# Tuning a nanobody against a Streptomyces STAS domain

The surface covered by the starting nanobody was a strongly acidic loop, with an exposed phenylalanine beside it and a helix bearing an arginine nearby. It belongs to a STAS domain-containing protein from Streptomyces. All structures and binding outcomes here were computed, not measured.

Target sequence: MQMEQQVTVLQDKDGVRVIECAGEFDQDTLPPLKAATTEAAGDPALRRIVLDVSRVTFADSAMLNTLLMLLRSGRLVLAGPIPVQLDRLMEITQCRALFTTADSMEAARNRQQARPPQAALPAR

Starting nanobody: QVQLVESGGGLVQAGGSLRLSCAASGSIFNIYKMGWYRQAPGKQRELVAAIYSGGSTIYADSVKGRFTISRDNAKNTVYLQMNSLKPGDTAVYYCNLKQRRDYYPDDYWGQGTQVTVSS

This is the structural model for those sequences.
């Protein structure tokens, strides 16, 4: 069975949107992902955006730039396991540490570490 | 170095068919993607179809249902079957091959083959 290049947006739950990626991502295949991530980043009801990259089979610098743009939302969690090829690209470009990651989509949905403490602001 | 040789272009009546071929030779070790792009006079080069090493394919909306990309891995050759051709398909068609390397672009282009669709 051949894996199709696809971007799937799951139904929001508890302010979390999951976007699943499968297949190869370069300039020719990125438009659906860019549309989904732009829509998610612009949605103020979301507290978290989970991008499941576990089925990505190839990513180039255009894909990495798309991830970095989504990172600016402050709400991104990458759900792995991160494929070897994508992980190597992130290491070579020295951006791996910029991303919050989780070992699975379920772990990414439930990750507690991504929320800043709002009620404690009097302490500077 | 990789060389790409396109063939199969020509003049064809609207509604007709052509089959383009692109054979890759040279220093080939890990083809990631092969595809066809086209450029009509005064327009920018645009994607027509591509096939990835895993077998998945993509097509421009303007050619879906009419064009089919396929690959023969043993020959490092990609094909574009073009059916129900329209005058708007008239362009120079370029083959593209991408493979992975550490420090250099692995992006190769053919010289192009003319496809002309007459009314």
């Amino acid at each position: 069975m051949q894996m199709e290049q696809q971007v799937t947006v799951l139904q929001d739950k508890d302010g979390v949107r999951v976007i699943e990626c499968a297949g190869e991502f370069d300039q020719d295949t990125l438009p659906p992902l860019k549309a989904a991530t732009t829509e998610a980043a612009g949605d103020p009801a979301l507290r978290r955006i989970v991008l499941d990259v576990s089925r990505v089979t190839f990513a180039d610098s255009a894909m990495l730039n798309t991830l970095l743009m989504l990172l600016r939302s402050g709400r991104l969690v990458l759900a792995g396991p991160i494929p070897v090829q994508l992980d190597r690209l992130m290491e070579i470009t020295q951006c791996r540490a910029l991303f919050t990651t989780a070992d699975s989509m379920e772990a990414a949905r439930n990750r507690q570490q991504a929320r800043p403490p709002q009620a404690a602001l009097p302490a500077r | 170095q990789v060389q790409l040789v396109e063939s199969g272009g020509g003049l064809v009546q609207a509604g007709g068919s052509l089959r383009l071929s692109c054979a890759a030779s040279g220093s080939i070790f890990n083809i990631y993607k092969m595809g066809w792009y086209r450029q009509a006079p005064g327009k920018q080069r645009e994607l027509v179809a591509a096939i990835y090493s895993g077998g998945s394919t993509i097509y421009a909306d303007s050619v879906k249902g009419r064009f089919t990309i396929s690959r023969d891995n043993a020959k490092n050759t990609v094909y574009l079957q073009m059916n129900s051709l329209k005058p708007g398909d008239t362009a120079v068609y370029y083959c593209n091959l991408k493979q992975r390397r550490d420090y250099y672009p692995d992006d190769y282009w053919g010289q192009g083959t003319q496809v002309t669709v007459s009314s």

Numbering is sequential along each chain, not by an antibody scheme. In the starting model, binder Lys33 formed salt bridges with target Asp26 and Asp28. Binder Tyr32 and Tyr52 hydrogen-bonded to target Asp26, binder Tyr37 to target Asp28, and binder Ser56 to target Glu24. Binder Tyr32 and Arg100 lay against target Phe58, while binder Asp102 paired with target Arg88.

## Round 1: S56Y+I58N

With S56Y+I58N in CDR2, the nanobody was predicted to bind much more weakly than the start. Binder Ser56 had hydrogen-bonded to target Glu24, and binder Ile58 had rested on target Asp28 and Thr29. The variant could not be placed reliably, so crowding by the tyrosine and loss of nonpolar contact were only possible explanations.

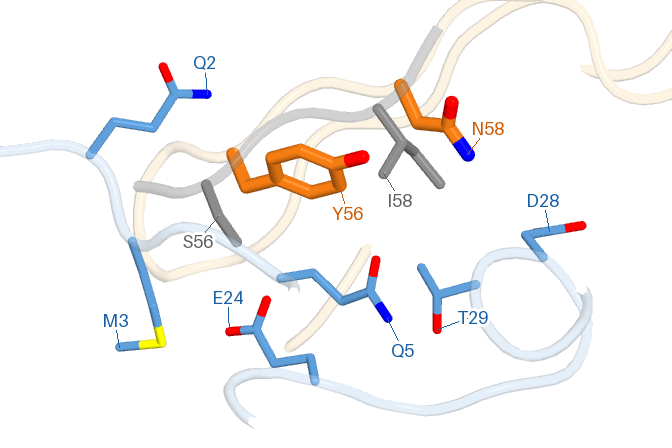
S56Y+I58N near target Glu24, Asp28 and Thr29, with old side chains gray, new ones orange and target residues blue. Dashes in these pictures mark polar contacts in a single prediction; the text follows the consensus of the predictions, so the two can differ.

## Round 2: Y52G+T57D

Y52G+T57D was expected to give a far weaker binder, leaving the start as the current lead. Binder Tyr52 had covered target Glu24 and Asp26 and hydrogen-bonded to the latter, whereas binder Thr57 had no stable contact. Losing the tyrosine seemed the likelier cause, though no dependable complex emerged.

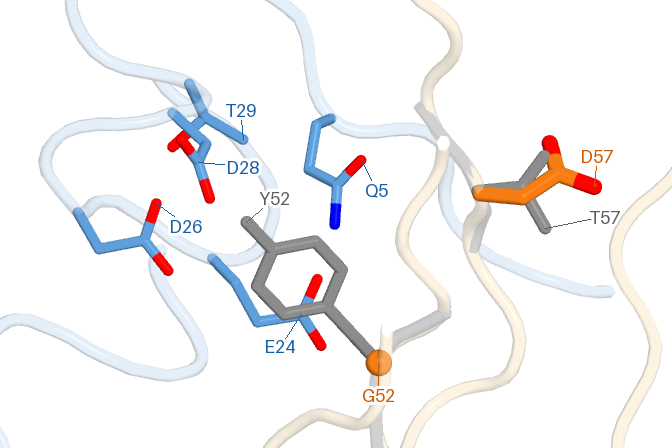
Y52G+T57D overlaid on the earlier pose, near target Glu24, Asp26 and Thr29.

## Round 3: R101Y+P105L

The CDR3 pair R101Y+P105L was predicted to bind more tightly and became the current lead. Binder Pro105 had made no lasting contact, but leucine reached target Phe58, a natural partner for a nonpolar side chain. Binder position 101 stayed off the target, and the bond from binder Ser56 to target Glu24 disappeared. The leucine plausibly helped, but it was not tested alone.

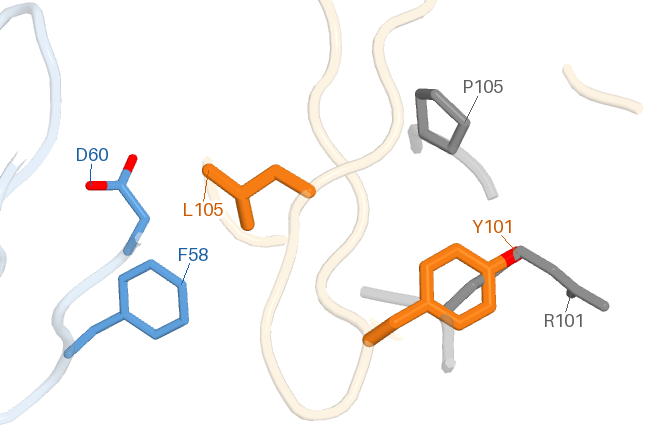
R101Y+P105L with target Phe58 and Asp60.

## Round 4: Y32S

Y32S, in CDR1, made predicted binding much weaker. Binder Tyr32 had touched target Glu24, Asp26 and Phe58 while hydrogen-bonding to Asp26. Serine keeps a hydroxyl but lacks the ring's reach, so it probably could not support that arrangement. The variant had no convincing placement.

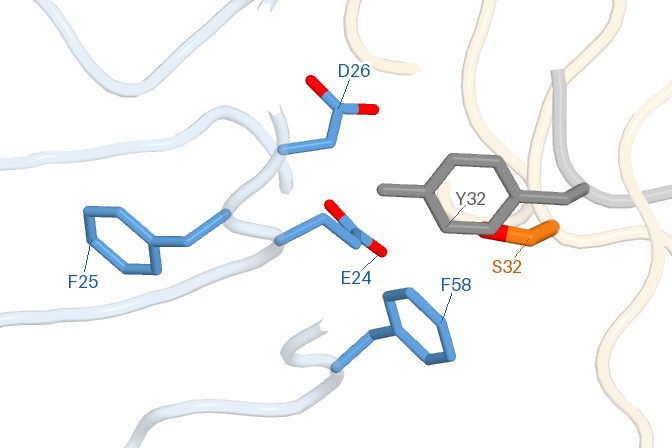
Y32S among target Glu24, Phe25, Asp26 and Phe58.

## Round 5: K33R+R100S+L105S

A far weaker binder was expected from K33R+R100S+L105S. Binder Lys33 had bridged target Asp26 and Asp28, and binder Arg100 and Leu105 had both leaned on target Phe58. Arginine keeps lysine's charge in a different shape, and serines offer little surface to an aromatic ring. With three changes and no trustworthy pose, the causes could not be separated.

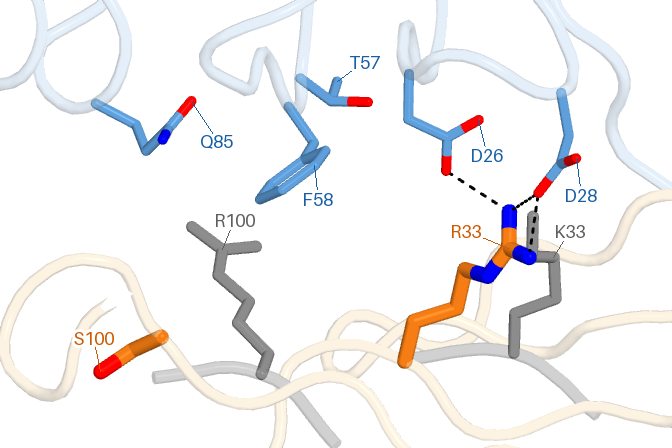
K33R+R100S near target Asp26, Asp28 and Phe58.

## Round 6: Y52N+S56G

Y52N+S56G was predicted to bind much more weakly. In the current lead, binder Tyr52 spanned target Glu24, Asp26 and Thr29, and binder Ser56 touched target Met3. Asparagine can donate a hydrogen bond but may have been too short to replace the tyrosine's bond to target Asp26. The new contacts were too uncertain to read.

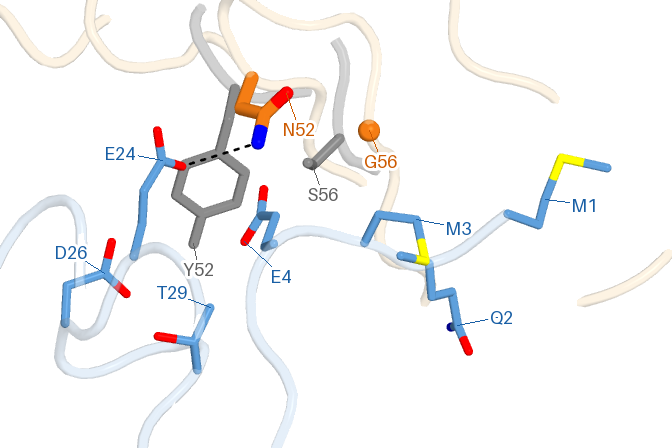
Y52N+S56G beside target Met3, Glu24, Asp26 and Thr29.

## Round 7: Y32F+L105Y

Combining Y32F+L105Y gave a much weaker predicted binder. Binder Phe32 still met target Glu24 and Phe58 but lost both the contact and the hydrogen bond with Asp26. Binder Tyr105 lay on target Phe58, as leucine had. The missing hydroxyl at binder position 32 was the visible loss, although the bulkier residue at 105 may also have contributed.

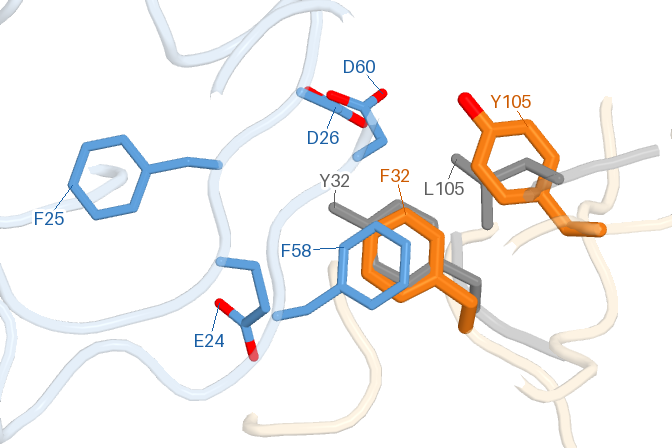
Y32F+L105Y with target Glu24, Asp26, Phe58 and Asp60.

## Round 8: Y32G+T57S+R100G

Y32G+T57S+R100G was predicted to bind about as tightly as the current lead and was not carried forward. Binder Gly32 only grazed target Phe58, Gly100 lost its hold on that ring, and binder position 57 remained out of contact.

The nanobody also shifted. Its Tyr52 left target Thr29 and reached Phe58, its Ser56 regained the bond to target Glu24, and its Asp102 settled against target Arg88. This repositioning may have offset the losses, which suggested that the need for binder Tyr32 depended on the pose.

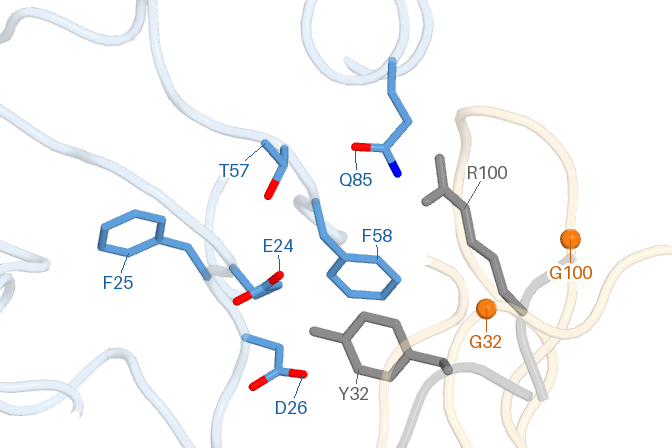
Y32G+R100G near target Glu24, Asp26 and Phe58.

## Round 9: I58Y

On its own, I58Y was expected to make binding far weaker. Binder Ile58 had sat against target Thr29, and the tyrosine variant found no reliable pose. A large ring probably fitted poorly in a space suited to a compact aliphatic side chain.

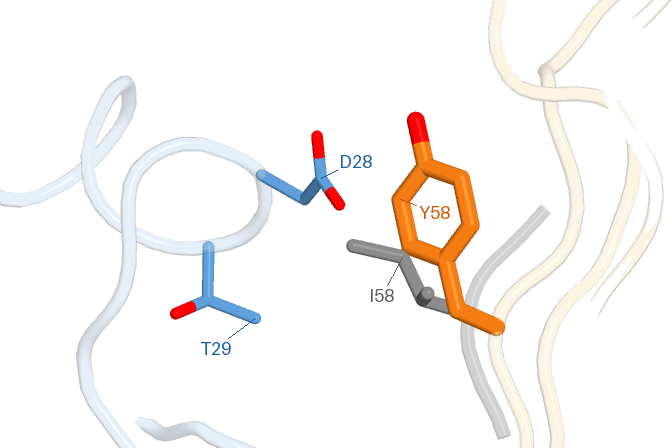
I58Y next to target Asp28 and Thr29.

## Round 10: G55N+T57Y+D102Y

G55N+T57Y+D102Y was expected to be a stronger binder, and it took over as the current lead. Two previously idle binder positions reached the target's N-terminus: Asn55 brushed target Met1, and Tyr57 lay against target Gln2. Binder Asp102 had only skimmed target Gln85 and Arg88, and its replacement made no persistent contact. A wider CDR2 footprint could explain the gain, as could removing a negative charge from a binder facing an acidic site.

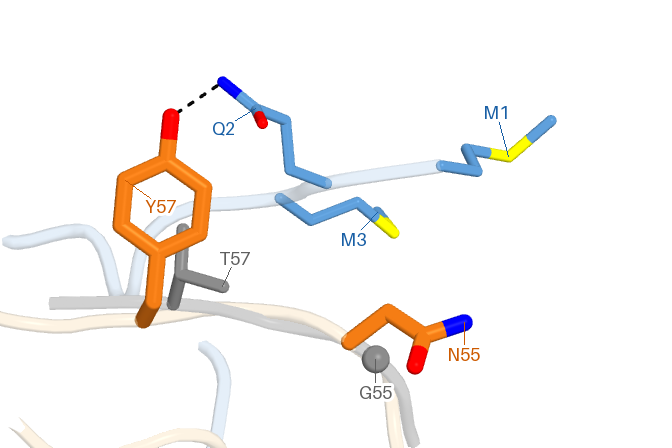
G55N+T57Y beside target Met1, Gln2 and Met3.

## Round 11: Y52F+Y103F

Y52F+Y103F, which removed two hydroxyls, was predicted to bind more weakly. Binder Phe52 kept target Glu24 and Thr29 but lost Asp26 and its hydrogen bond, and binder Ser56 came off target Met3. Binder Tyr103 had touched target Arg88 and Ile92 and made a backbone hydrogen bond with Gln85. Phenylalanine contacted all three plus target Leu89, without that bond. The extra nonpolar contact apparently did not repay the polar losses.

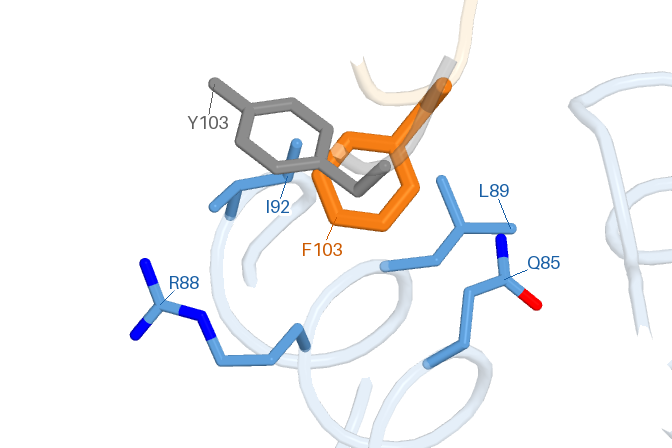
Y103F among target Gln85, Arg88, Leu89 and Ile92.

## Round 12: Y59T

With Y59T the nanobody was predicted to bind more tightly, so this change joined the current lead. Neither tyrosine nor threonine at binder position 59 touched the target consistently, and the contacts did not explain the gain.

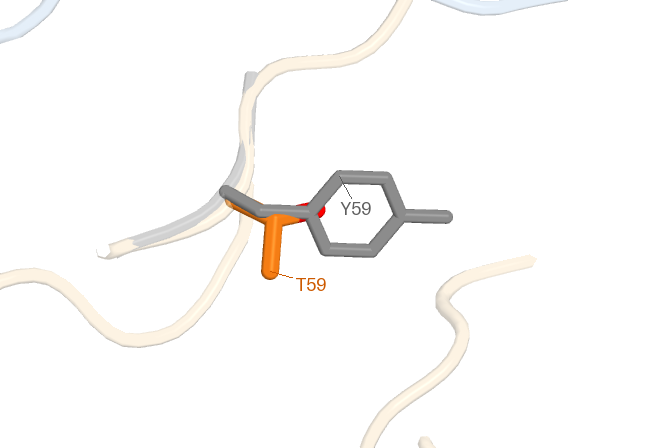
Y59T, with no target residue close enough to be drawn.

## Round 13: N55E+I58V+R100H

Much weaker binding was predicted for N55E+I58V+R100H. Binder Asn55 had shared a backbone hydrogen bond with target Met1, whereas glutamate hardly reached target Gln2. Binder Val58 touched target Asp28 as well as Thr29, and binder His100 stayed on target Phe58.

Elsewhere, binder Tyr57 lost its backbone bond to target Met1, and binder Tyr52 and Ser56 left target Met3. New links from binder Ser56 to target Glu24, and from binder Tyr57 and Lys64 to target Glu4, did not compensate. A loosened N-terminus and added negative charge were plausible causes, but no change was isolated.

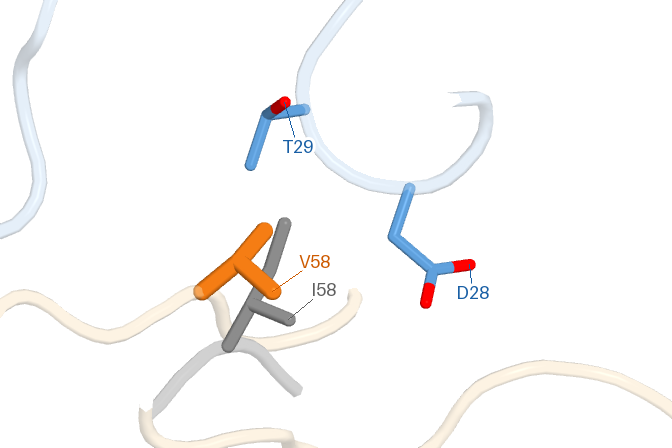
I58V next to target Asp28 and Thr29.

## Round 14: Y52Q

The single change Y52Q yielded a far weaker predicted binder. Binder Tyr52 had contacted target Met3, Glu24, Asp26 and Thr29, with a hydrogen bond to Asp26. The variant could not be positioned with confidence, and flexible glutamine presumably could not match a broad ring holding a hydroxyl in place.

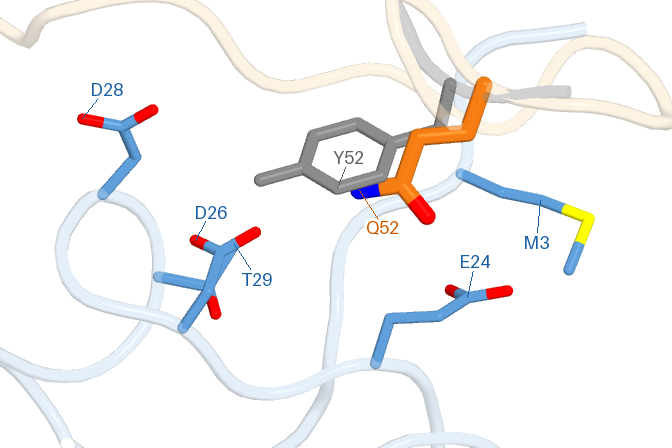
Y52Q among target Met3, Glu24, Asp26 and Thr29.

## Round 15: S56R+Y57T

S56R+Y57T was expected to bind more weakly. At binder position 56, arginine traded contact with target Met3 for a salt bridge to Glu24, a hydrogen bond to the Glu4 backbone and contact with Gln6. Binder Arg100 also gained a bond to the backbone of target Thr57.

However, binder Tyr57 had rested on target Met1 and Gln2 and paired backbones with Met1 and Met3. Threonine kept none of this, and binder Tyr52 lost target Met3 too. The ring may have been holding that backbone pairing in register.

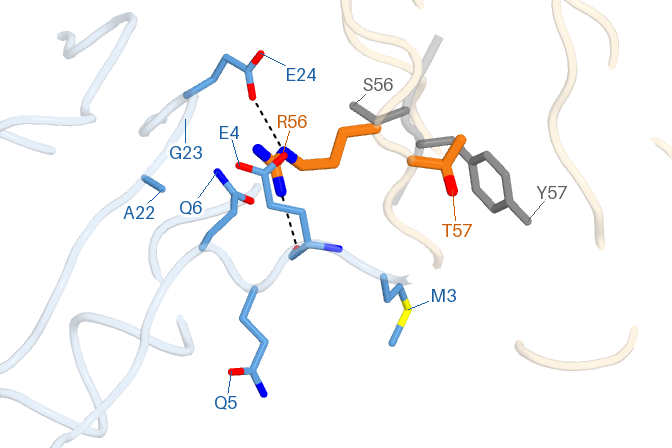
S56R+Y57T near target Met3, Glu4, Gln6 and Glu24.

## Round 16: A50G

A50G was predicted to bind far more weakly. Binder Ala50 had made only marginal contact with target Asp28, and glycine made no stable contact. So small a loss hardly explained the outcome, though glycine may have loosened the strand leading to binder Tyr52.

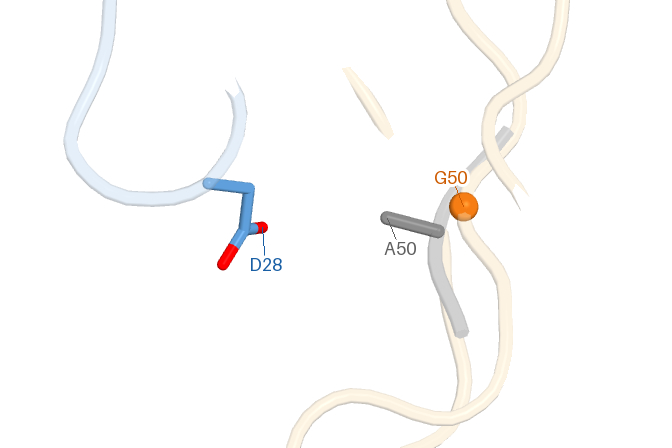
A50G beside target Asp28.

## The final design

The best design was the one from round 12, carrying G55N+T57Y+Y59T+R101Y+D102Y+P105L. It was predicted to bind much more tightly than the start, with a confidently modelled interface.

Final sequence: QVQLVESGGGLVQAGGSLRLSCAASGSIFNIYKMGWYRQAPGKQRELVAAIYSGNSYITADSVKGRFTISRDNAKNTVYLQMNSLKPGDTAVYYCNLKQRYYYYLDDYWGQGTQVTVSS

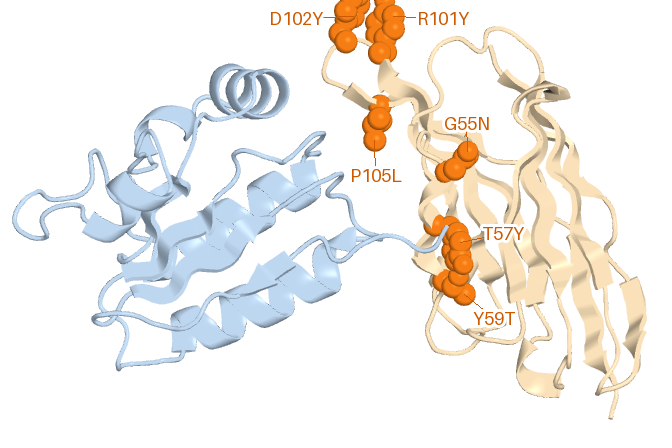
The whole final complex, with the target pale blue, the binder pale orange and side chains that differ from the start as orange spheres.

## What this target wants from a binder

The predictions favored a positive charge and tyrosine hydroxyls around target Asp26 and Asp28, supplied by binder Lys33, Tyr32, Tyr37 and Tyr52. Every variant lacking binder Tyr52 fared worse, while losing Tyr32 was tolerated only once, with other changes and a shifted pose.

Around that core, the favored design covered target Phe58 with binder Tyr32, Arg100 and Leu105, and set binder Tyr103 against target Gln85 and Arg88. Binder Asn55 and an aromatic Tyr57 paired with the target's N-terminal backbone. The predictions also preferred binder Ala50 to glycine, Ile58 to tyrosine and, for unclear reasons, Thr59 to tyrosine.

They argued against stripping hydroxyls from the tyrosines facing target Asp26, adding bulk near target Thr29, or trading the grip on the target's N-terminus for new salt bridges.